The target is a bacterial toxin with this sequence: MNFEYDENKSQFNKAKHGIDFEEAQKLFFDCDGAVYPTQYTDEERLFATGLIDAKLYTAIITLRGDKVKIISIHRARKQEIELHERLKDANDKSK

The starting binder is a nanobody, numbered sequentially along its chain: QVQLVESGGGLVQPGRSLRLSCAASGYISSLSLLAWYRQAPGKQRELVASILGSTVTNYADSVKGRFTISRDNGKNTVYLQMNSLKPEDTAVYYCNVAIEDYWGQGTQVTVSS

All structures and binding outcomes here are computational predictions, and none has been measured.

Q: Do the binder replacements L33N and S50A cost anything in predicted binding to the target?

A: Yes, a great deal of predicted binding is lost. In the starting design, binder L33 in CDR1 rests against target L63 and D66, while binder S50 in CDR2 hydrogen-bonds to the backbone of target G65. This candidate makes the first side chain polar and strips the hydroxyl from the second. Either could hurt, but the candidate cannot be placed reliably on the target, so its contacts are unknown. The starting design remains the baseline.

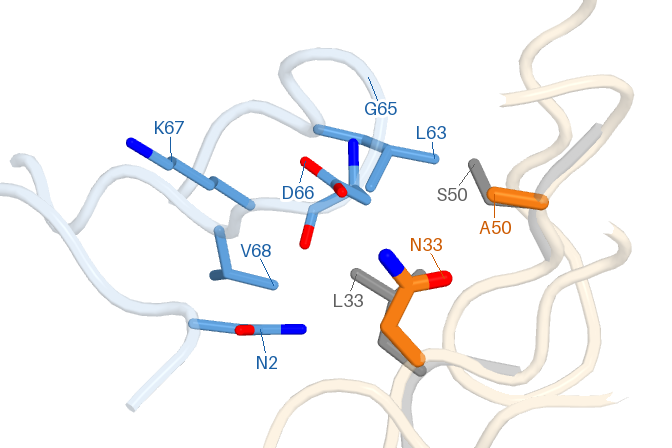
L33N and S50A laid onto the earlier design's pose near target L63, G65 and D66, with old side chains in gray, new ones in orange and target residues in blue. Each close-up shows one of several predicted models, with close polar atoms joined by dashes; the discussion ignores those that don't recur across predictions.

Q: What do L33I and I99S do to predicted affinity?

A: They raise the predicted affinity. Binder I33 stays hydrophobic, keeps leucine's contacts with target L63 and D66, and adds target K67. In CDR3, binder I99 lies against target F29, whereas the smaller serine meets target M1. Elsewhere, binder L52 gains target L63 and binder A98 gains target D66, while binder Y27 loses its packing with target C31 and binder S29 its hydrogen bond to the target D30 backbone. A closer fit around target L63 and D66 may outweigh those losses, though neither replacement can take the credit alone. Both enter the baseline.

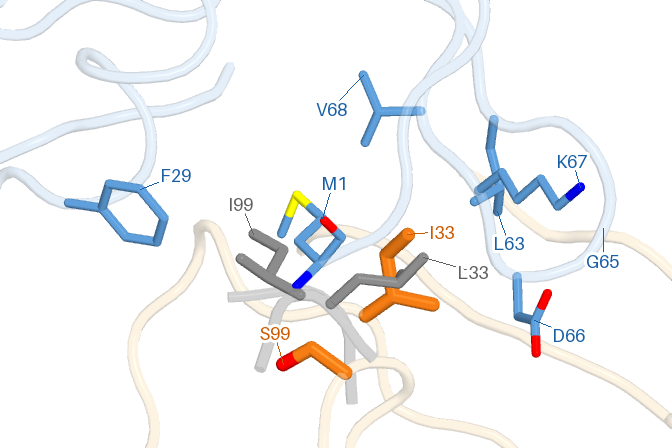
L33I and I99S with target M1, F29, L63, D66 and K67.

Q: Is the candidate with S30F and S50D predicted to bind better than the baseline, worse, or the same?

A: It is predicted to bind far worse, and no dependable bound structure emerges. Binder S30 in CDR1 only grazes target G33, A34 and V35, and phenylalanine may be too bulky there. Aspartate at binder position 50 removes the hydroxyl that can bond to target G65 and would put a negative charge near target D66. Neither replacement is kept.

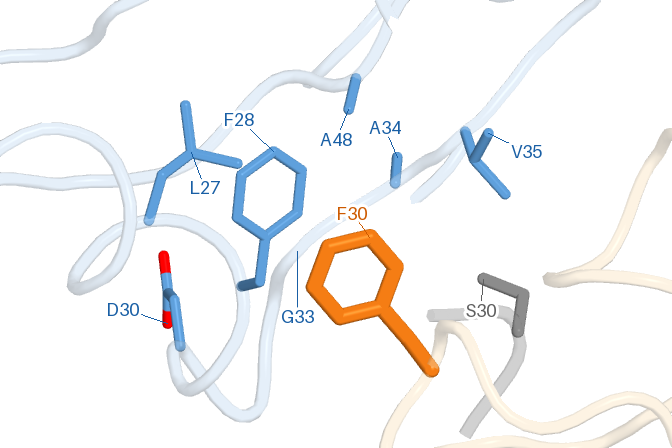
S30F beside target G33, A34 and V35.

Q: In what direction, if any, do L31F and S50L move predicted binding?

A: Sharply downward in the prediction, so the baseline stands. Binder L31 in CDR1 nestles among target L27, F28, G33, A34 and V35, a largely hydrophobic patch. Phenylalanine suits that chemistry but may not suit its shape, and leucine at binder position 50 has no side-chain hydrogen bond to offer target G65. The candidate's placement is too uncertain to check either idea.

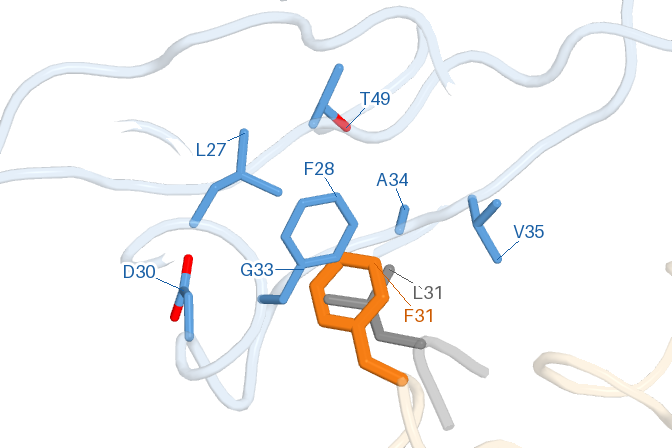
L31F among target L27, F28, G33, A34 and V35.

Q: Are Y27W and S50G expected to give the target a stronger partner than the baseline?

A: No, a weaker one is expected, and both are dropped. Binder Y27 in CDR1 leans on target K95, which the larger tryptophan only brushes. Glycine at binder position 50 gives up the hydrogen bond to target G65, leaving a faint contact with target L63. Both sites loosen, so either could account for the decline.

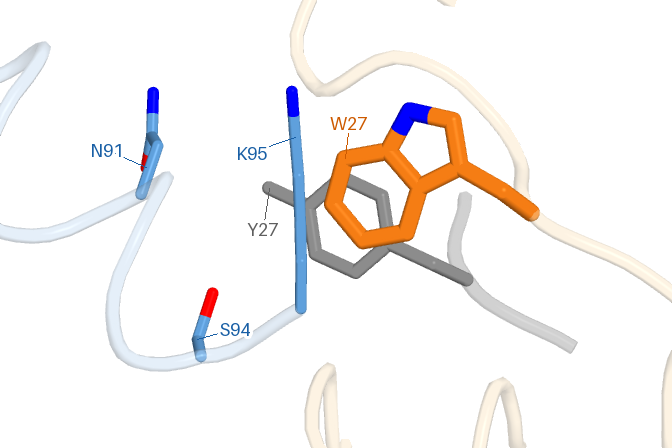
Y27W near target N91, S94 and K95.

Q: Would the candidate with S50Y and A98K be predicted to outcompete the baseline for the target?

A: No, it is predicted to lose by a wide margin. Binder S50 and A98, the latter in CDR3, are small residues that meet the same target loop, at G65 and D66 respectively. Lysine could in principle pair with target D66, but the candidate has no trustworthy binding position to show this. The larger side chains may simply crowd the loop, and neither is retained.

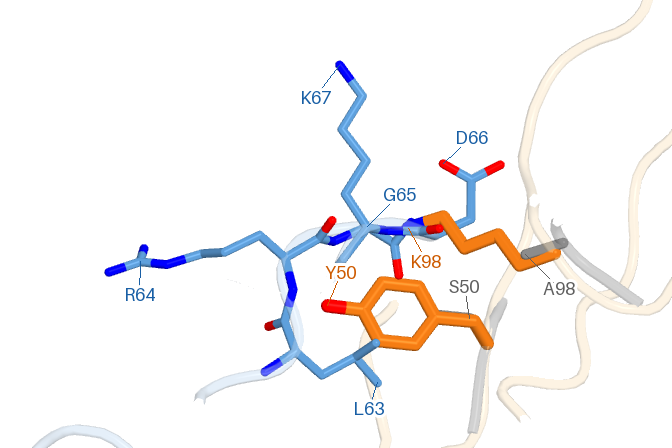
S50Y and A98K laid onto the earlier design's pose, with target L63 through K67.

Q: Do L31S and G53L cost anything in modelled binding?

A: Yes, modelled binding weakens, and the baseline is unchanged. Of the hydrophobic target patch that binder L31 covers, serine holds only V35. In CDR2, leucine turns binder G53's glancing contact with target V35 into packing against target V35 and Y36. Meanwhile, binder Y27, I33 and L52 lose target K95, K67 and L63 respectively. The new packing apparently cannot make up for what is given away.

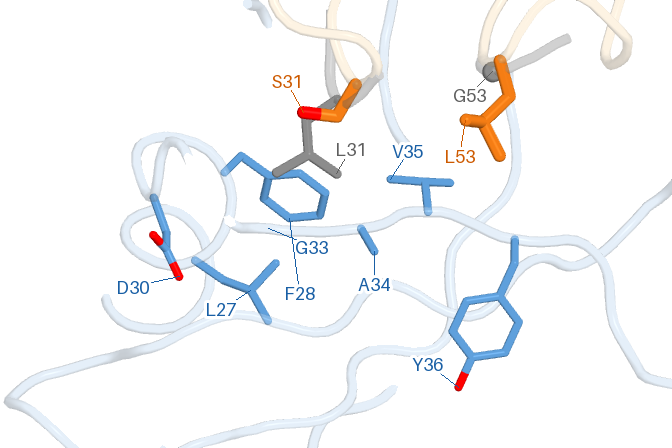
L31S and G53L with target L27, F28, V35 and Y36.

Q: What do S32G and I33T do to computed affinity?

A: They lower the computed affinity and are set aside. Binder position 32 in CDR1 skims target M1 as either serine or glycine. Threonine at binder position 33 keeps target D66 and picks up M1, but lets go of L63 and K67. Binder S29 gains a hydrogen bond to the target F28 backbone, and binder Y27 loses target K95. The lost hydrophobic contact with target L63 is a plausible cause, although glycine could also make the binder loop floppier.

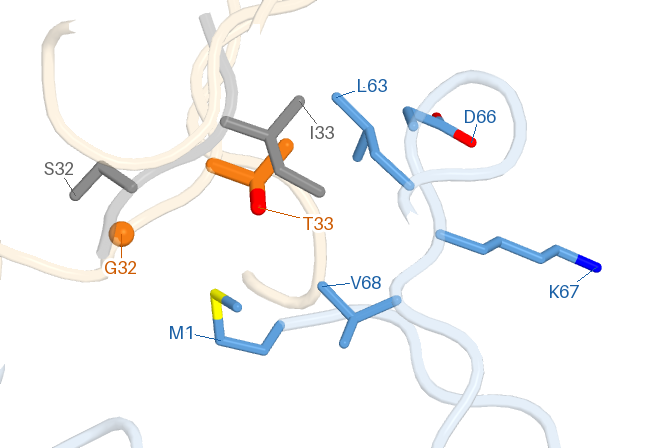
I33T and S32G with target M1, L63, D66 and K67.

Q: With S50E and N58G, is predicted binding better, worse, or the same as the baseline's?

A: Much worse, by prediction, so neither carries forward. In the baseline, binder N58 in CDR2 lies against target L63 and G65, next to the hydrogen bond from binder S50. Glycine would remove that side-chain support, and glutamate would bring a longer, negatively charged group toward target D66. These are inferences, since the candidate's orientation on the target is unresolved.

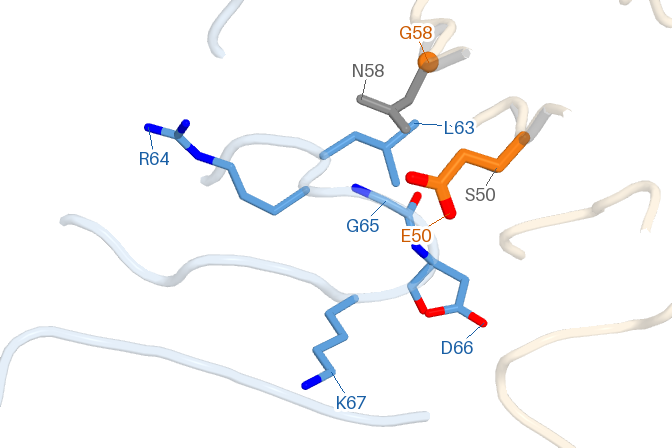
S50E and N58G laid onto the earlier design's pose near target L63, G65 and D66.

Q: Which way, if at all, does L52V move predicted binding?

A: Predicted binding moves downward, and leucine stays. Binder position 52 in CDR2 contacts target L46 and L63 with either side chain, so the contacts do not explain the drop. The shorter valine may fill the space against those leucines less snugly.

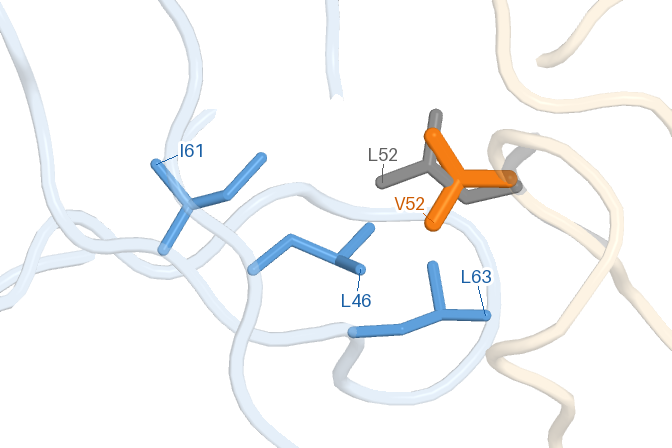
L52V with target L46, I61 and L63.

Q: Is V56M expected to give the target a stronger partner than the baseline?

A: Yes, a stronger partner is predicted. Binder V56 in CDR2 touches target L46 and L63. Methionine keeps both and extends to target E44, R45 and T62. Its longer, flexible side chain probably follows the surface beyond the leucines, where even charged residues offer carbon atoms for packing. As the only replacement in this candidate, V56M earns the credit and joins the baseline.

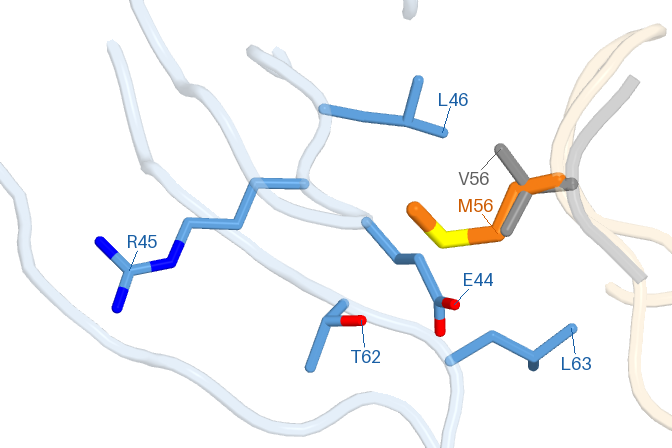
V56M with target E44, R45, L46, T62 and L63.

Q: Would the candidate with L31V and G53I be expected to outcompete the baseline?

A: No, it is expected to lose heavily and is discarded. Valine shortens the side chain with which binder L31 reaches target L27, F28 and V35. Isoleucine adds branched bulk where binder G53 only just meets target V35, and it may restrict the turn of CDR2. Without a credible model of this complex, both explanations stay tentative.

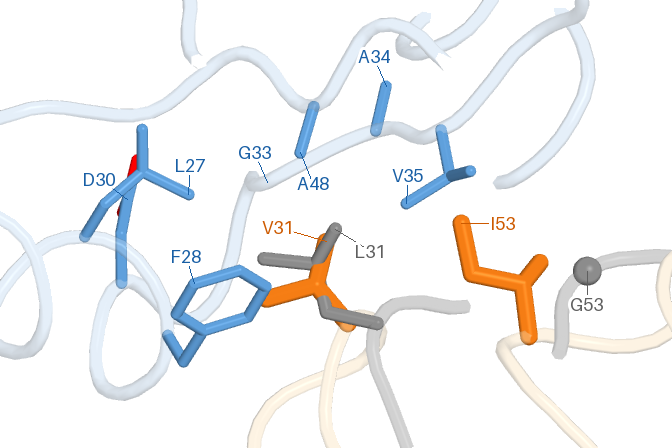
L31V and G53I with target L27, F28, A34 and V35.

Q: Is there a cost in predicted binding from I51F and L52I?

A: Yes, the predicted cost is large, and the baseline holds. Binder I51 in CDR2 has only marginal contact with target L63, so an aromatic ring there might act by disturbing the nanobody's own packing. Isoleucine shifts the branch point of binder L52, which fits against target L46 and L63. How the candidate would sit on the target is unclear.

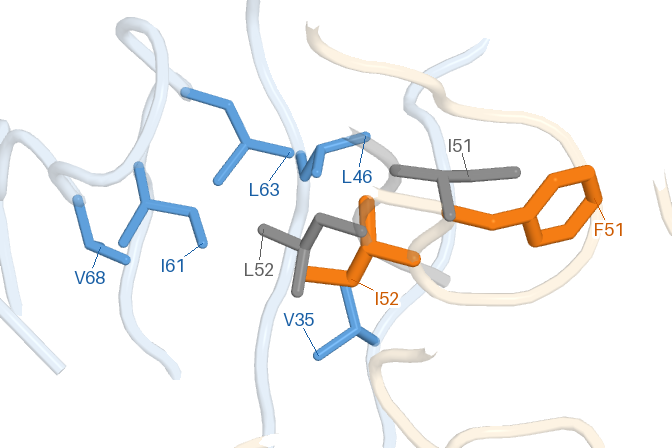
L52I and I51F near target V35, L46 and L63.

Q: What do S29K and S30Q do to modelled affinity?

A: They raise the modelled affinity. In CDR1, binder S29 makes only a light contact with target D30, whereas lysine hydrogen-bonds to the target F28 backbone and rests against target C31. Glutamine gives up binder S30's hydrogen bond to the target G33 backbone but reaches target N91, and binder L31 loses target A34. Longer polar side chains seem to suit this part of the site, though their separate contributions are unknown. Both are carried into the baseline.

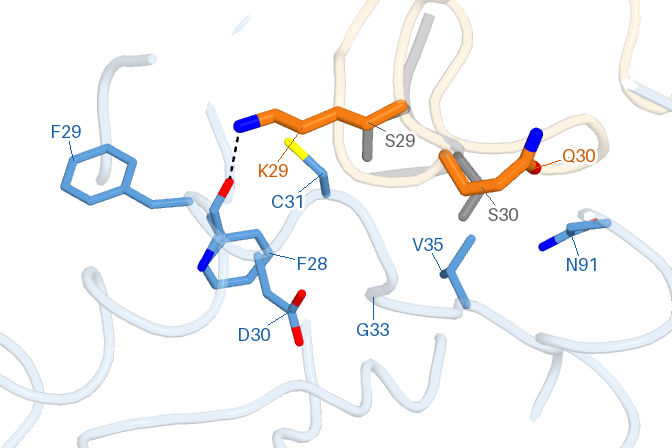
S30Q and S29K with target F28, C31, G33 and N91.

Q: Is the candidate with S50D and I51F better, worse, or the same as the baseline in predicted binding?

A: Far worse in predicted binding, and it is not adopted. Aspartate again replaces the binder serine that bonds to target G65, close to the acidic target D66, while phenylalanine enlarges a binder residue that scarcely reaches target L63. No reliable complex results. Each replacement has fared badly with a different partner, but neither is tested alone.

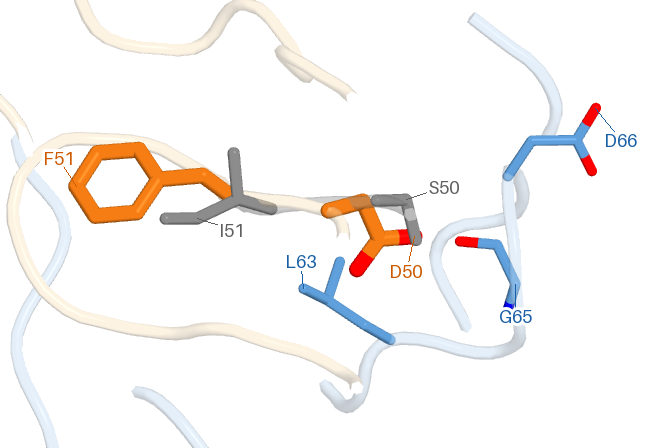
S50D and I51F beside target L63, G65 and D66.

Q: In what direction, if any, does T55S move computed binding?

A: In neither; computed binding stays about where it is. Binder T55 in CDR2 lightly brushes target L46, and serine is similarly loose against target P37 and L46. Threonine's extra methyl group seems to matter little at this peripheral position. The baseline keeps T55.

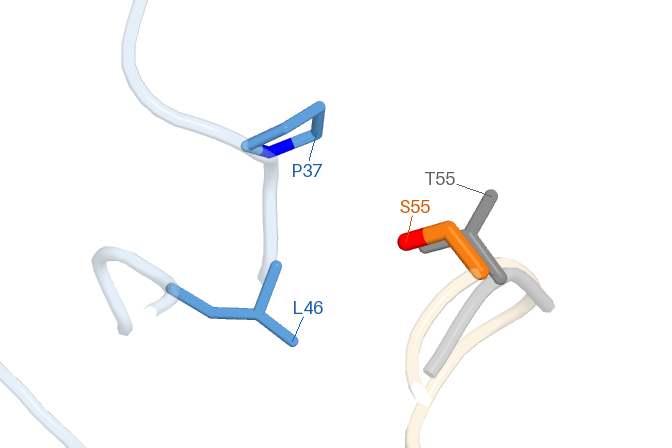
T55S near target P37 and L46.

Q: Are K29H and N58T predicted to give the target a stronger partner than the baseline?

A: No, the prediction is a weaker one, and neither is kept. Histidine trades binder K29's hydrogen bond to the target F28 backbone for bonds to the backbone of target D30 and C31, and lies against both residues. Threonine preserves binder N58's contacts with target L63 and G65. The contacts offer no clear explanation, but they show that new hydrogen bonds need not improve a design.

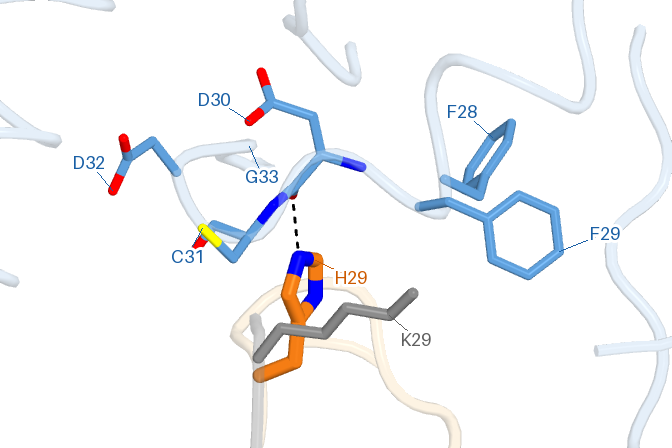
K29H with target F28, D30 and C31.

Q: Would the candidate with Y27F and L31R be predicted to outcompete the baseline?

A: No, it is predicted to fall far behind, and the baseline stays. Binder position 27 keeps target K95 without its hydroxyl. Arginine at binder position 31 hydrogen-bonds to the backbone of target L27, F28 and D30 and contacts target G33 and V35, but loses leucine's packing with target L27. Binder K29 also loses its bond to target F28, and binder Q30 parts from target N91. Placing a charge in this hydrophobic patch may be costly and may unsettle its neighbours, though L31R is not isolated here.

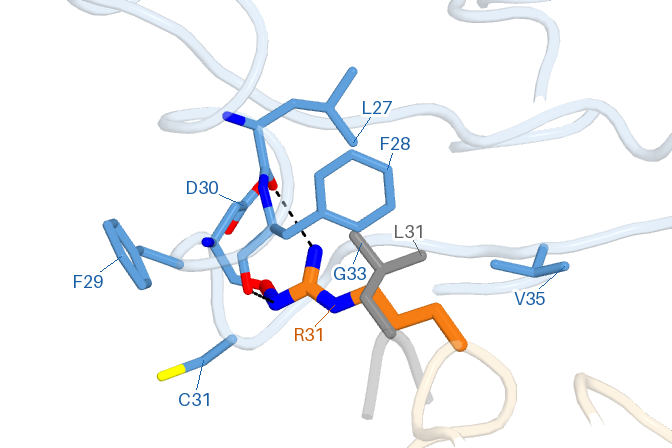
L31R among target L27, F28, D30, G33 and V35.

Q: Do L52V and G53W cost anything in predicted binding?

A: Yes, predicted binding drops steeply, and both are left out. Shortening binder L52 against target L46 and L63 is already unfavorable alone. Tryptophan at binder position 53 adds a large ring system where glycine sits close to target V35. Crowding may compound the loss, but the bound arrangement is too uncertain to tell.

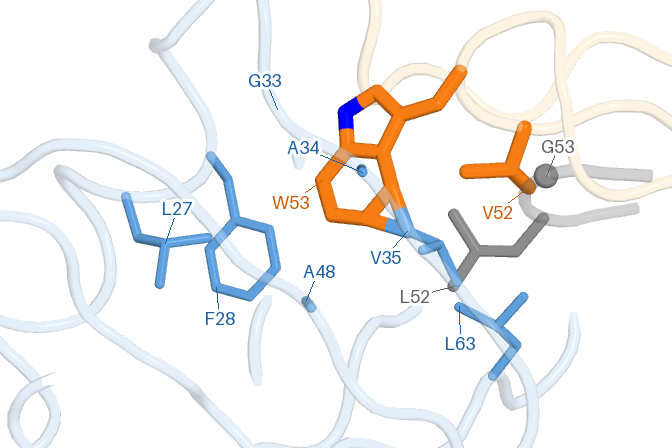
L52V and G53W with target F28, V35, A48 and L63.

Q: Which design comes out best overall?

A: The one carrying S29K, S30Q, L33I, V56M and I99S. It is predicted to bind far better than the starting design, and its interface is modelled with confidence.

Its sequence is: QVQLVESGGGLVQPGRSLRLSCAASGYIKQLSILAWYRQAPGKQRELVASILGSTMTNYADSVKGRFTISRDNGKNTVYLQMNSLKPEDTAVYYCNVASEDYWGQGTQVTVSS

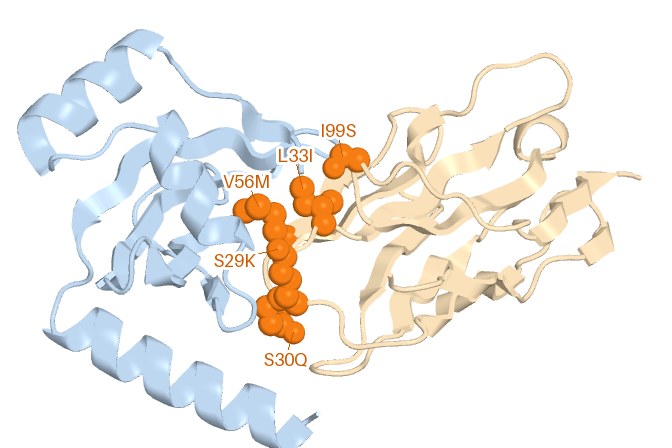
The whole final complex, with the target in pale blue, the binder in pale orange and the side chains that differ from the start as orange spheres.

Q: What does this target want from a binder?

A: The predictions favor well-fitted hydrophobic side chains on two patches. Binder L31 covers target L27, F28 and V35. Binder I33, L52 and M56 gather around target L63, with leucine preferred over valine at position 52 and methionine over valine at 56, each shown by a single replacement.

At the target's G65 and D66 loop, they favor keeping the hydrogen bonds from binder S50 and framework Y37, supported by binder L47, N58 and A98. Longer polar residues suit binder positions 29 and 30, with K29 reaching the target F28 backbone and Q30 reaching target N91. Binder Y27 against target K95 and binder S99 against target M1 complete the interface.

The predictions disfavor every candidate that replaces binder S50 or L31, enlarges G53, or makes position 33 polar, although all of those changes come paired with another. They point toward preserving that small hydroxyl and the fitted hydrophobic residues, avoiding acidic groups near target D66, and seeking extra reach at the edges of the site.